Shaping a minibinder against ureidoglycolate hydrolase

A tyrosine on a strand of ureidoglycolate hydrolase offered a binder both an aromatic ring to lean on and a hydroxyl to hydrogen-bond with. A 66-residue minibinder covered it and the surrounding surface. All structures and binding effects here were computed with a model rather than measured.

Target sequence: METKREEPRVVTLRPVEATPESFAPFGQVIAASPDGDQFGPHDAQLDLNRGIPRFYIMRLESRPLRFSTITHHASVTQCLGSIGGQDWYLGVAKPSVVDEHGGQDGGRAPVQSPAGHYYLPPDPSEVRVFRVPGAKFLKLHAGTWHAGPLFKADTLDFYNLELSDTNDVDRTTYYFKKQDGVTFVIEE

Starting binder: SEEDEEENAELARLLAEFKAKTPTGEVDISDYDIAFLDRFLKLFRKRYGVNSQIDEEEVLKMAAKV

Co-folded model of the target and the binder:
Amino acid sequence: METKREEPRVVTLRPVEATPESFAPFGQVIAASPDGDQFGPHDAQLDLNRGIPRFYIMRLESRPLRFSTITHHASVTQCLGSIGGQDWYLGVAKPSVVDEHGGQDGGRAPVQSPAGHYYLPPDPSEVRVFRVPGAKFLKLHAGTWHAGPLFKADTLDFYNLELSDTNDVDRTTYYFKKQDGVTFVIEE
Amino acid sequence: SEEDEEENAELARLLAEFKAKTPTGEVDISDYDIAFLDRFLKLFRKRYGVNSQIDEEEVLKMAAKV
């Protein structure tokens, strides 16, 4: 029997532990600091100025360790952290927002997002997966591509910091299955 | 609002198109144009209050059940 569609190629990724050093191209990893420390560079460096901050707890269920889409927010430094001390996983790629004519050498051409900004499509080879210790949270650079949170438990609650309209006006998705015939699986 | 009514009407048209293309309820995200996916899923999330962290494949599966 002949089909018109090939099965996607499965790319297996092993997670790296998220540390300030390993995660630096994508954002910050925030750990507990002594009470009384003054604001400094070890704190999440936030840009929430485009809108109304929304800081809430989201309940996620059944997020298996696989993904085929990846999303960025160009106008906020989103923060995510699990509640209850459980480790979790995030697929990422470096920010790739560019000017209309930027970044074309040796790479994919800029694409205009539904929000109007331009970006370079993420290459499957640039995708990394991090394991985030449950005692820490992430701050993403504006424009960092992310897939998740993903986790092994059946249910996991997360602190989420973004803007009140981020999902409405500032969501840009890349479809690896459609665009590259690729899906990702996370294996320890 | 007037914008909400227009978006709801657009979503109704897109949902009908989507359902006509998925008569078995089996969904493959690769079967749809990216422009369709971006617009349809944005309107669907907004209308049905879908959490922003639920990925596009899962949202599409939710839409198939509506």

That tyrosine, the target's Tyr175, was surrounded by binder residues Ile29, Ile34, Leu37, Asp38 and Glu56. Elsewhere, the binder's Gln53 lay on a nonpolar target patch of Met58, Leu60 and Pro149. Each mutant changed the running best, initially this starting binder.

With glutamine in place of Ile34, histidine in place of Lys42, isoleucine in place of Asn51 and threonine in place of Gln53, predicted binding fell sharply. Ile34 had touched the target's Tyr175, Lys42 its Asp168, and Gln53 its nonpolar patch. The mutant could not be placed reliably, and no single change could be blamed.

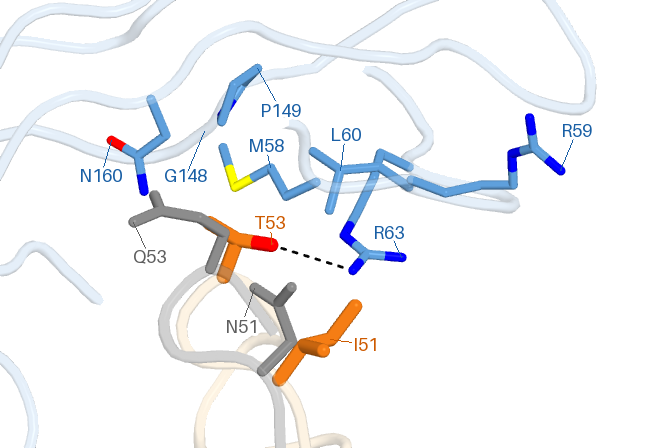
Threonine in place of Gln53 and isoleucine in place of Asn51 (old side chains gray, new orange), with target Met58, Leu60 and Pro149 (blue). In every panel, a dashed line is a polar contact in that particular model; a bond that most other predictions lack is treated as absent in the text.

Had tryptophan in place of Asp33 and proline in place of Gln53 been adopted, the predicted hold on the target would have been far weaker. No dependable complex emerged. Proline may have distorted the loop at the nonpolar patch, or position 33, which only grazed the target's Lys178, may have needed its aspartate.

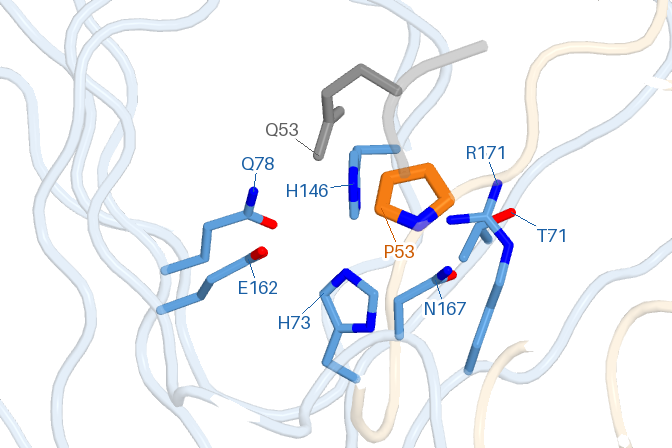
Proline in place of Gln53, overlaid on the earlier pose, with target Gln78, Glu162 and Arg171.

When proline went in place of Glu56, in the binder's third helix, predicted affinity fell. The glutamate had hydrogen-bonded to the target's Thr69 and Thr173, paired with Arg171 and rested against Tyr175. Proline merely touched Thr69, and the binder's Glu57 lost its hydrogen bond to target Ser68. Losing this polar network probably explained the drop.

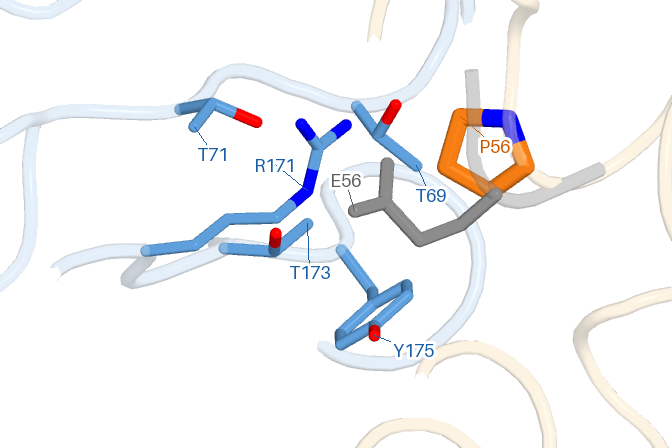
Proline in place of Glu56, with target Thr69, Arg171 and Thr173.

The mutant with aspartate in place of Thr24, serine in place of Asn51, histidine in place of Gln53 and isoleucine in place of Val59 roughly matched the running best in predicted binding and was not kept. Histidine covered the same target patch as glutamine. Binder position 51 stayed marginal, while 24 and 59 made no lasting contact.

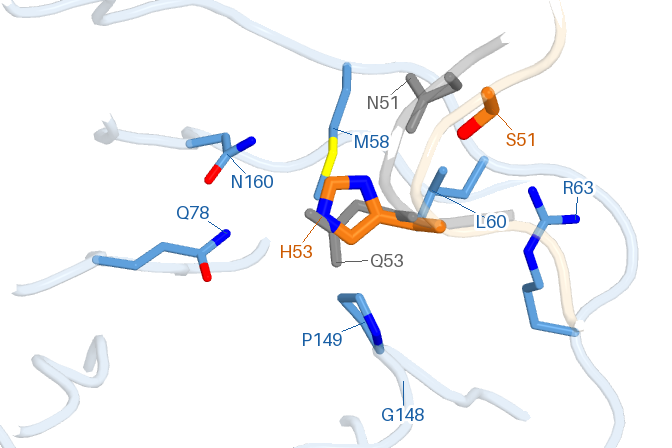
Histidine in place of Gln53 and serine in place of Asn51, with target Met58, Leu60 and Pro149.

With asparagine in place of Ser52, modelled binding stayed about level, so serine remained. Both loop residues touched the target's Asn167 and bonded to its Arg171 through the backbone, which needs no particular side chain. The binder's Lys42 gained a salt bridge to target Asp168, without evident benefit.

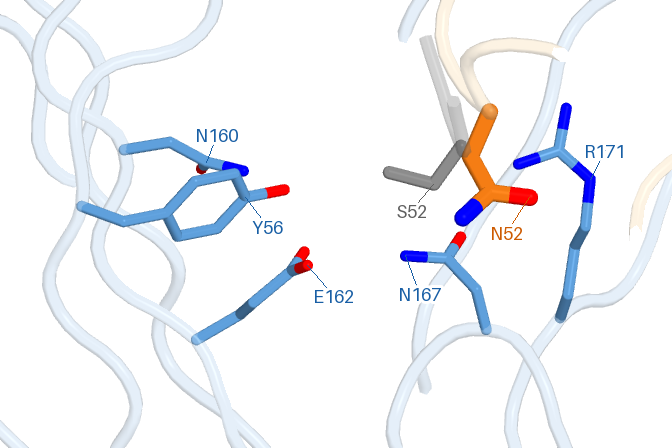
Asparagine in place of Ser52, with target Asn167 and Arg171.

Once arginine stood in place of Lys42, the target was predicted to be held more tightly, and this became the running best. From the second helix, arginine kept lysine's hydrogen bond to the backbone of target Asp168 and added a salt bridge, while the binder's Lys46 also came into contact. Arginine's broad charged group may have been better at engaging backbone and carboxylate together.

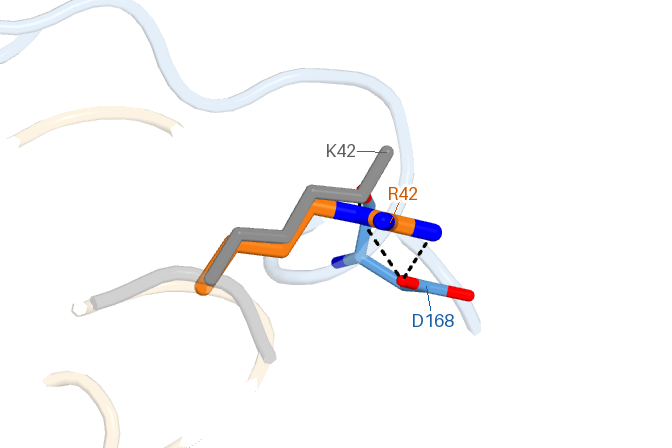
Arginine in place of Lys42, with target Asp168.

When tryptophan went in place of Ile29 and isoleucine in place of Asp38, computed affinity fell steeply. Both original residues had met the target's Tyr175, Asp38 through a hydrogen bond that an isoleucine side chain cannot make. Tryptophan may also have crowded the site, though there was no trustworthy structure to check.

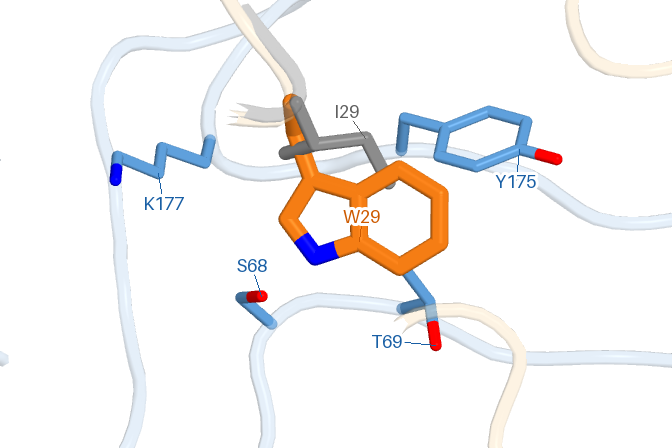
Tryptophan in place of Ile29, with target Tyr175 and Lys177.

The mutant with glutamine in place of Glu56 and proline in place of Glu58 fell far short of the running best in predicted binding. The glutamates had formed salt bridges with the target's Arg171 and Arg63, respectively. Both charges vanished, and proline may have strained the third helix, but the new arrangement was uncertain.

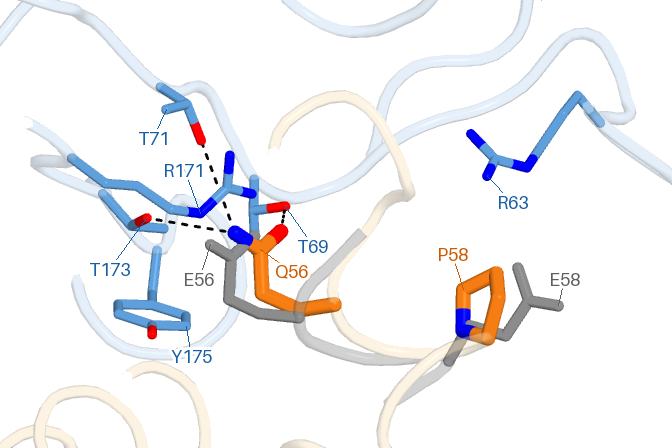
Glutamine in place of Glu56 and proline in place of Glu58, with target Arg63 and Arg171.

With asparagine in place of Ser52 and aspartate in place of Glu56, predicted binding dropped heavily. Aspartate still paired with the target's Arg171 but no longer reached Thr69, Thr173 or Tyr175, and the binder's Glu58 lost its salt bridge. Since the asparagine alone had been neutral earlier, shortening the acid was the likelier cause.

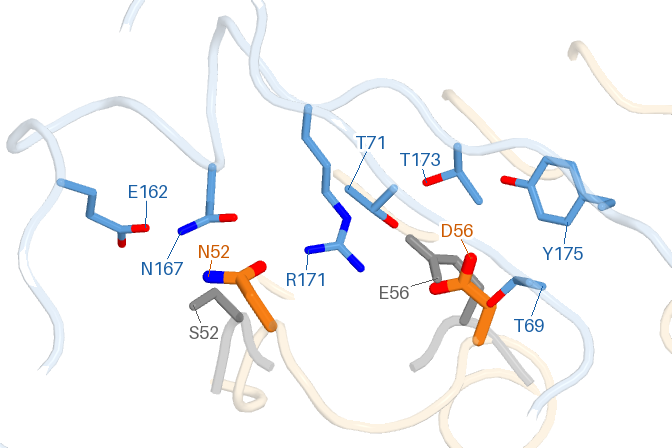
Aspartate in place of Glu56 and asparagine in place of Ser52, with target Thr69, Asn167 and Arg171.

Had the binder taken tyrosine in place of Ser30, serine in place of Ile34, glutamate in place of Arg45 and serine in place of Asp55, its modelled grip would have been much weaker. Removing the positive charge near target Arg171 might have eased repulsion, but Ile34's nonpolar bulk went too. Without a credible placement, these effects could not be separated.

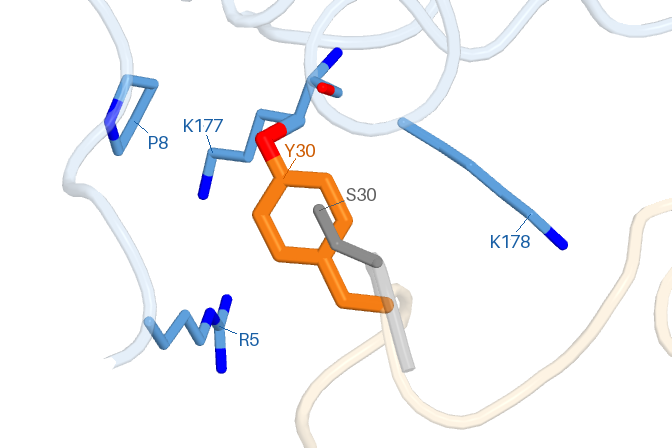
Tyrosine in place of Ser30, with target Arg5, Lys177 and Lys178.

When the binder received glutamate in place of Gln53, glutamine in place of Asp55, aspartate in place of Glu57 and glutamate in place of Lys61, predicted affinity rose, and all were carried forward. Gln55 settled against the target's Phe67, a plausible gain for a previously marginal loop position. Yet Glu53, still on the nonpolar patch, sat near the like-charged target Glu162, and Asp57 lost the bonds to target Ser68 and Lys177. Position 61 stayed off the interface. The contacts explained the gain only partly.

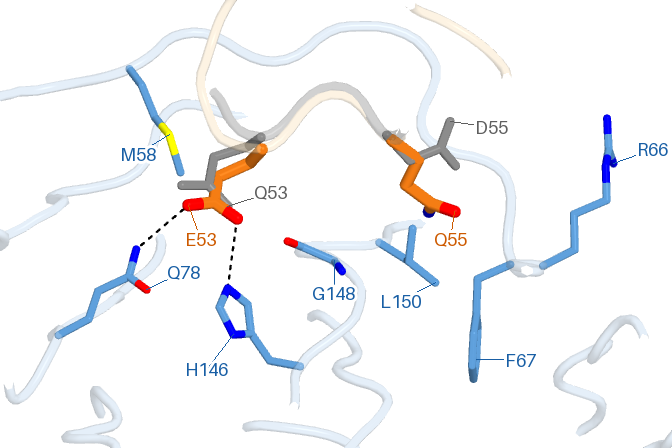
Glutamate in place of Gln53 and glutamine in place of Asp55, with target Met58 and Phe67.

The mutant with leucine in place of Ile29, aspartate in place of Ser30, phenylalanine in place of Leu37 and aspartate in place of Glu53 trailed the running best badly in predicted binding. Its position on the target was unresolved. Reshaping the side chains around target Tyr175, or shortening the one on the nonpolar patch, could have spoiled the fit.

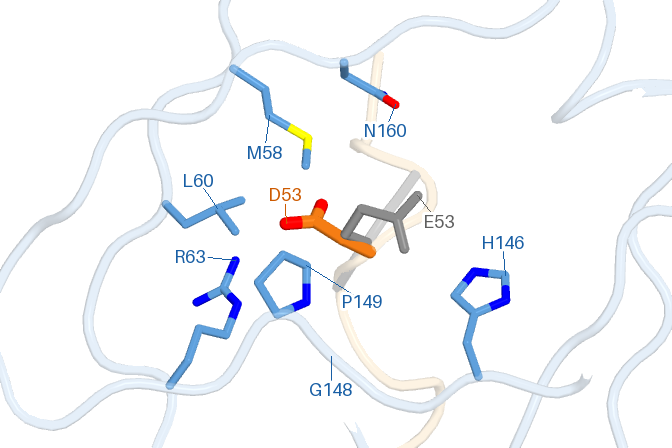
Aspartate in place of Glu53, with target Met58, Leu60 and Pro149.

With glycine in place of Asp31, computed binding fell. This loop aspartate had formed a salt bridge with the target's Arg5, whereas glycine made no persistent contact. The missing charge pair was the simplest explanation, perhaps compounded by a floppier loop.

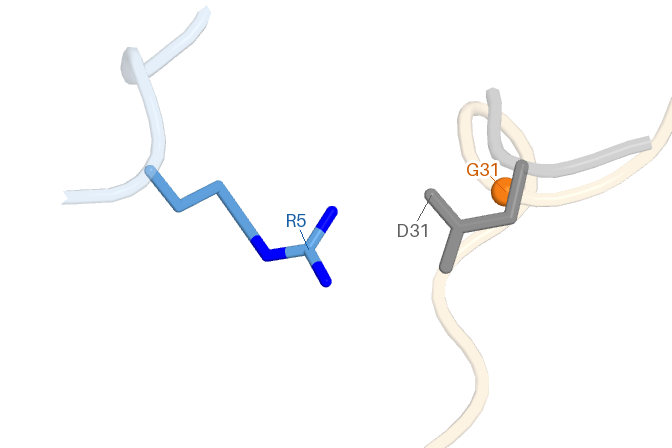
Glycine in place of Asp31, with target Arg5.

Had phenylalanine in place of Tyr32, histidine in place of Lys46, methionine in place of Glu56 and isoleucine in place of Asp57 been adopted, the expected hold would have been far weaker. No convincing complex was found. Methionine could not reproduce Glu56's polar network, and mostly neutral histidine was probably a poor substitute in Lys46's salt bridge to target Asp168.

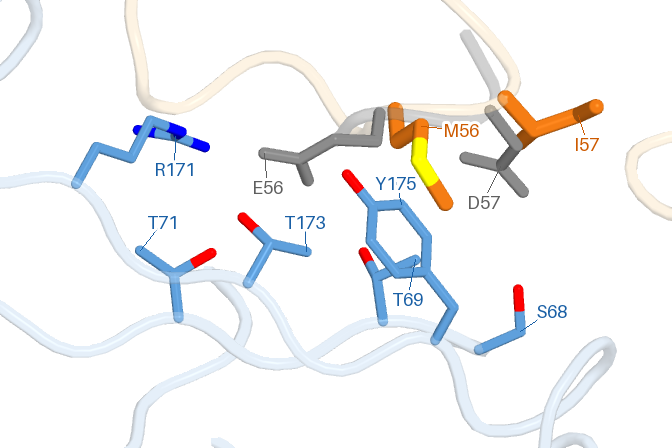
Methionine in place of Glu56 and isoleucine in place of Asp57, overlaid on the earlier pose, with target Ser68, Thr69 and Arg171.

When asparagine went in place of Asp33, predicted affinity plunged. The loop aspartate had only brushed the target's Lys178, and asparagine made no stable contact, while the binder's Lys46 stopped resting against target Asp168. These small shifts did not explain so large a loss, though longer-range attraction to the lysine may have mattered.

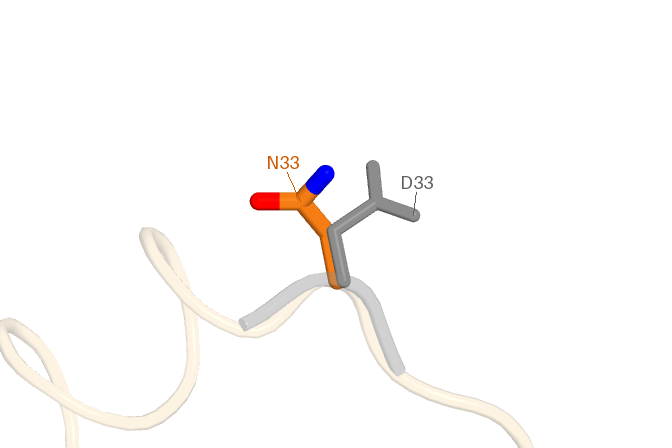
Asparagine in place of Asp33, with no target residue near enough to draw.

The mutant with threonine in place of Ser30 and histidine in place of Glu53 outperformed the running best in predicted binding and replaced it. Threonine kept the backbone hydrogen bond to target Lys178 and added packing against it and Lys177. Histidine removed the negative charge near target Glu162 and extended the patch contact to Gly148. The binder's Asp57 also gained a salt bridge to target Lys177. Either change, or both, could have helped.

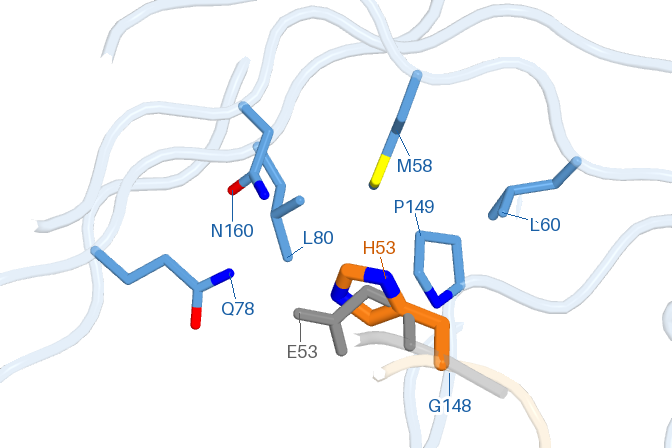
Histidine in place of Glu53, with target Met58, Leu60, Gly148 and Pro149.

With asparagine in place of Ile34 and threonine in place of Asp38, modelled binding fell a long way. Both second-helix positions lost contact with the target's Tyr175, and the binder's Thr30 lost its backbone bond to target Lys178. Asparagine's new hydrogen bond to that lysine apparently could not compensate.

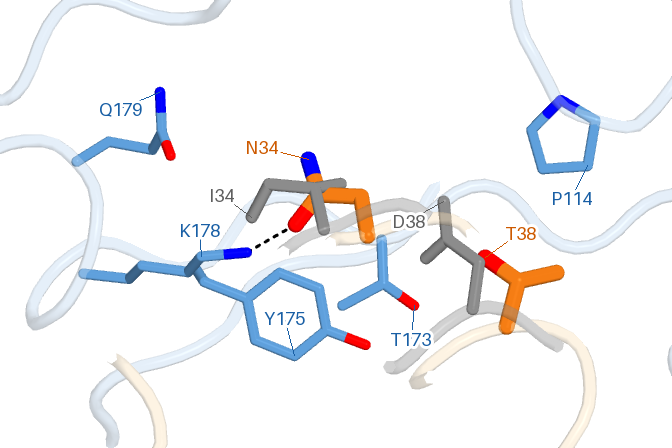
Asparagine in place of Ile34 and threonine in place of Asp38, with target Pro114, Tyr175 and Lys178.

Had lysine in place of Ser52 been adopted, the predicted hold would have been weaker. Lysine gained a salt bridge to the target's Glu162 but lost serine's hydrogen bond to Asn167. Confining a long, charged side chain and stripping away its water may have cost more than the new pairing returned.

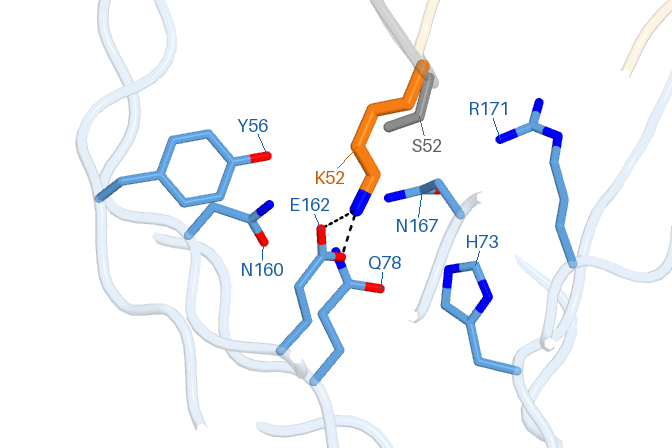
Lysine in place of Ser52, with target Glu162, Asn167 and Arg171.

The best design overall carried Thr30, Arg42, His53, Gln55, Asp57 and Glu61. It was predicted to bind far better than the start, with a confidently modelled interface.

Final binder: SEEDEEENAELARLLAEFKAKTPTGEVDITDYDIAFLDRFLRLFRKRYGVNSHIQEDEVLEMAAKV

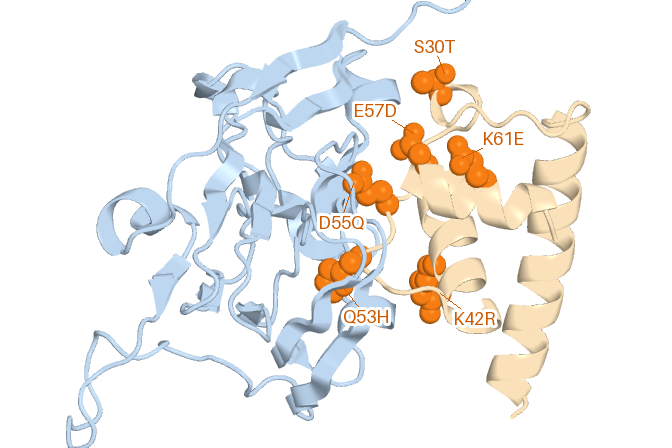
The final complex, with the target pale blue, the binder pale orange and side chains that differ from the start as orange spheres.

The predictions favored a binder that surrounded the target's Tyr175 with aliphatic side chains at 29, 34 and 37 and a hydrogen-bonding aspartate at 38. Binder position 56 did best as glutamate, long enough to reach the target's Thr69 and Thr173 while pairing with Arg171. Arginine at 42, supported by lysine at 46, suited target Asp168, and aspartates were preferred at 31, facing target Arg5, and less explicably at 33. Threonine at 30, histidine at 53 on the nonpolar patch and glutamine at 55 beside target Phe67 were favored too, though only in combination with other changes. The predictions argued against shortening Glu56 or replacing it with proline, neutralizing Asp31 or Asp33, putting lysine at 52, and combinations that disturbed the side chains around the target's tyrosine.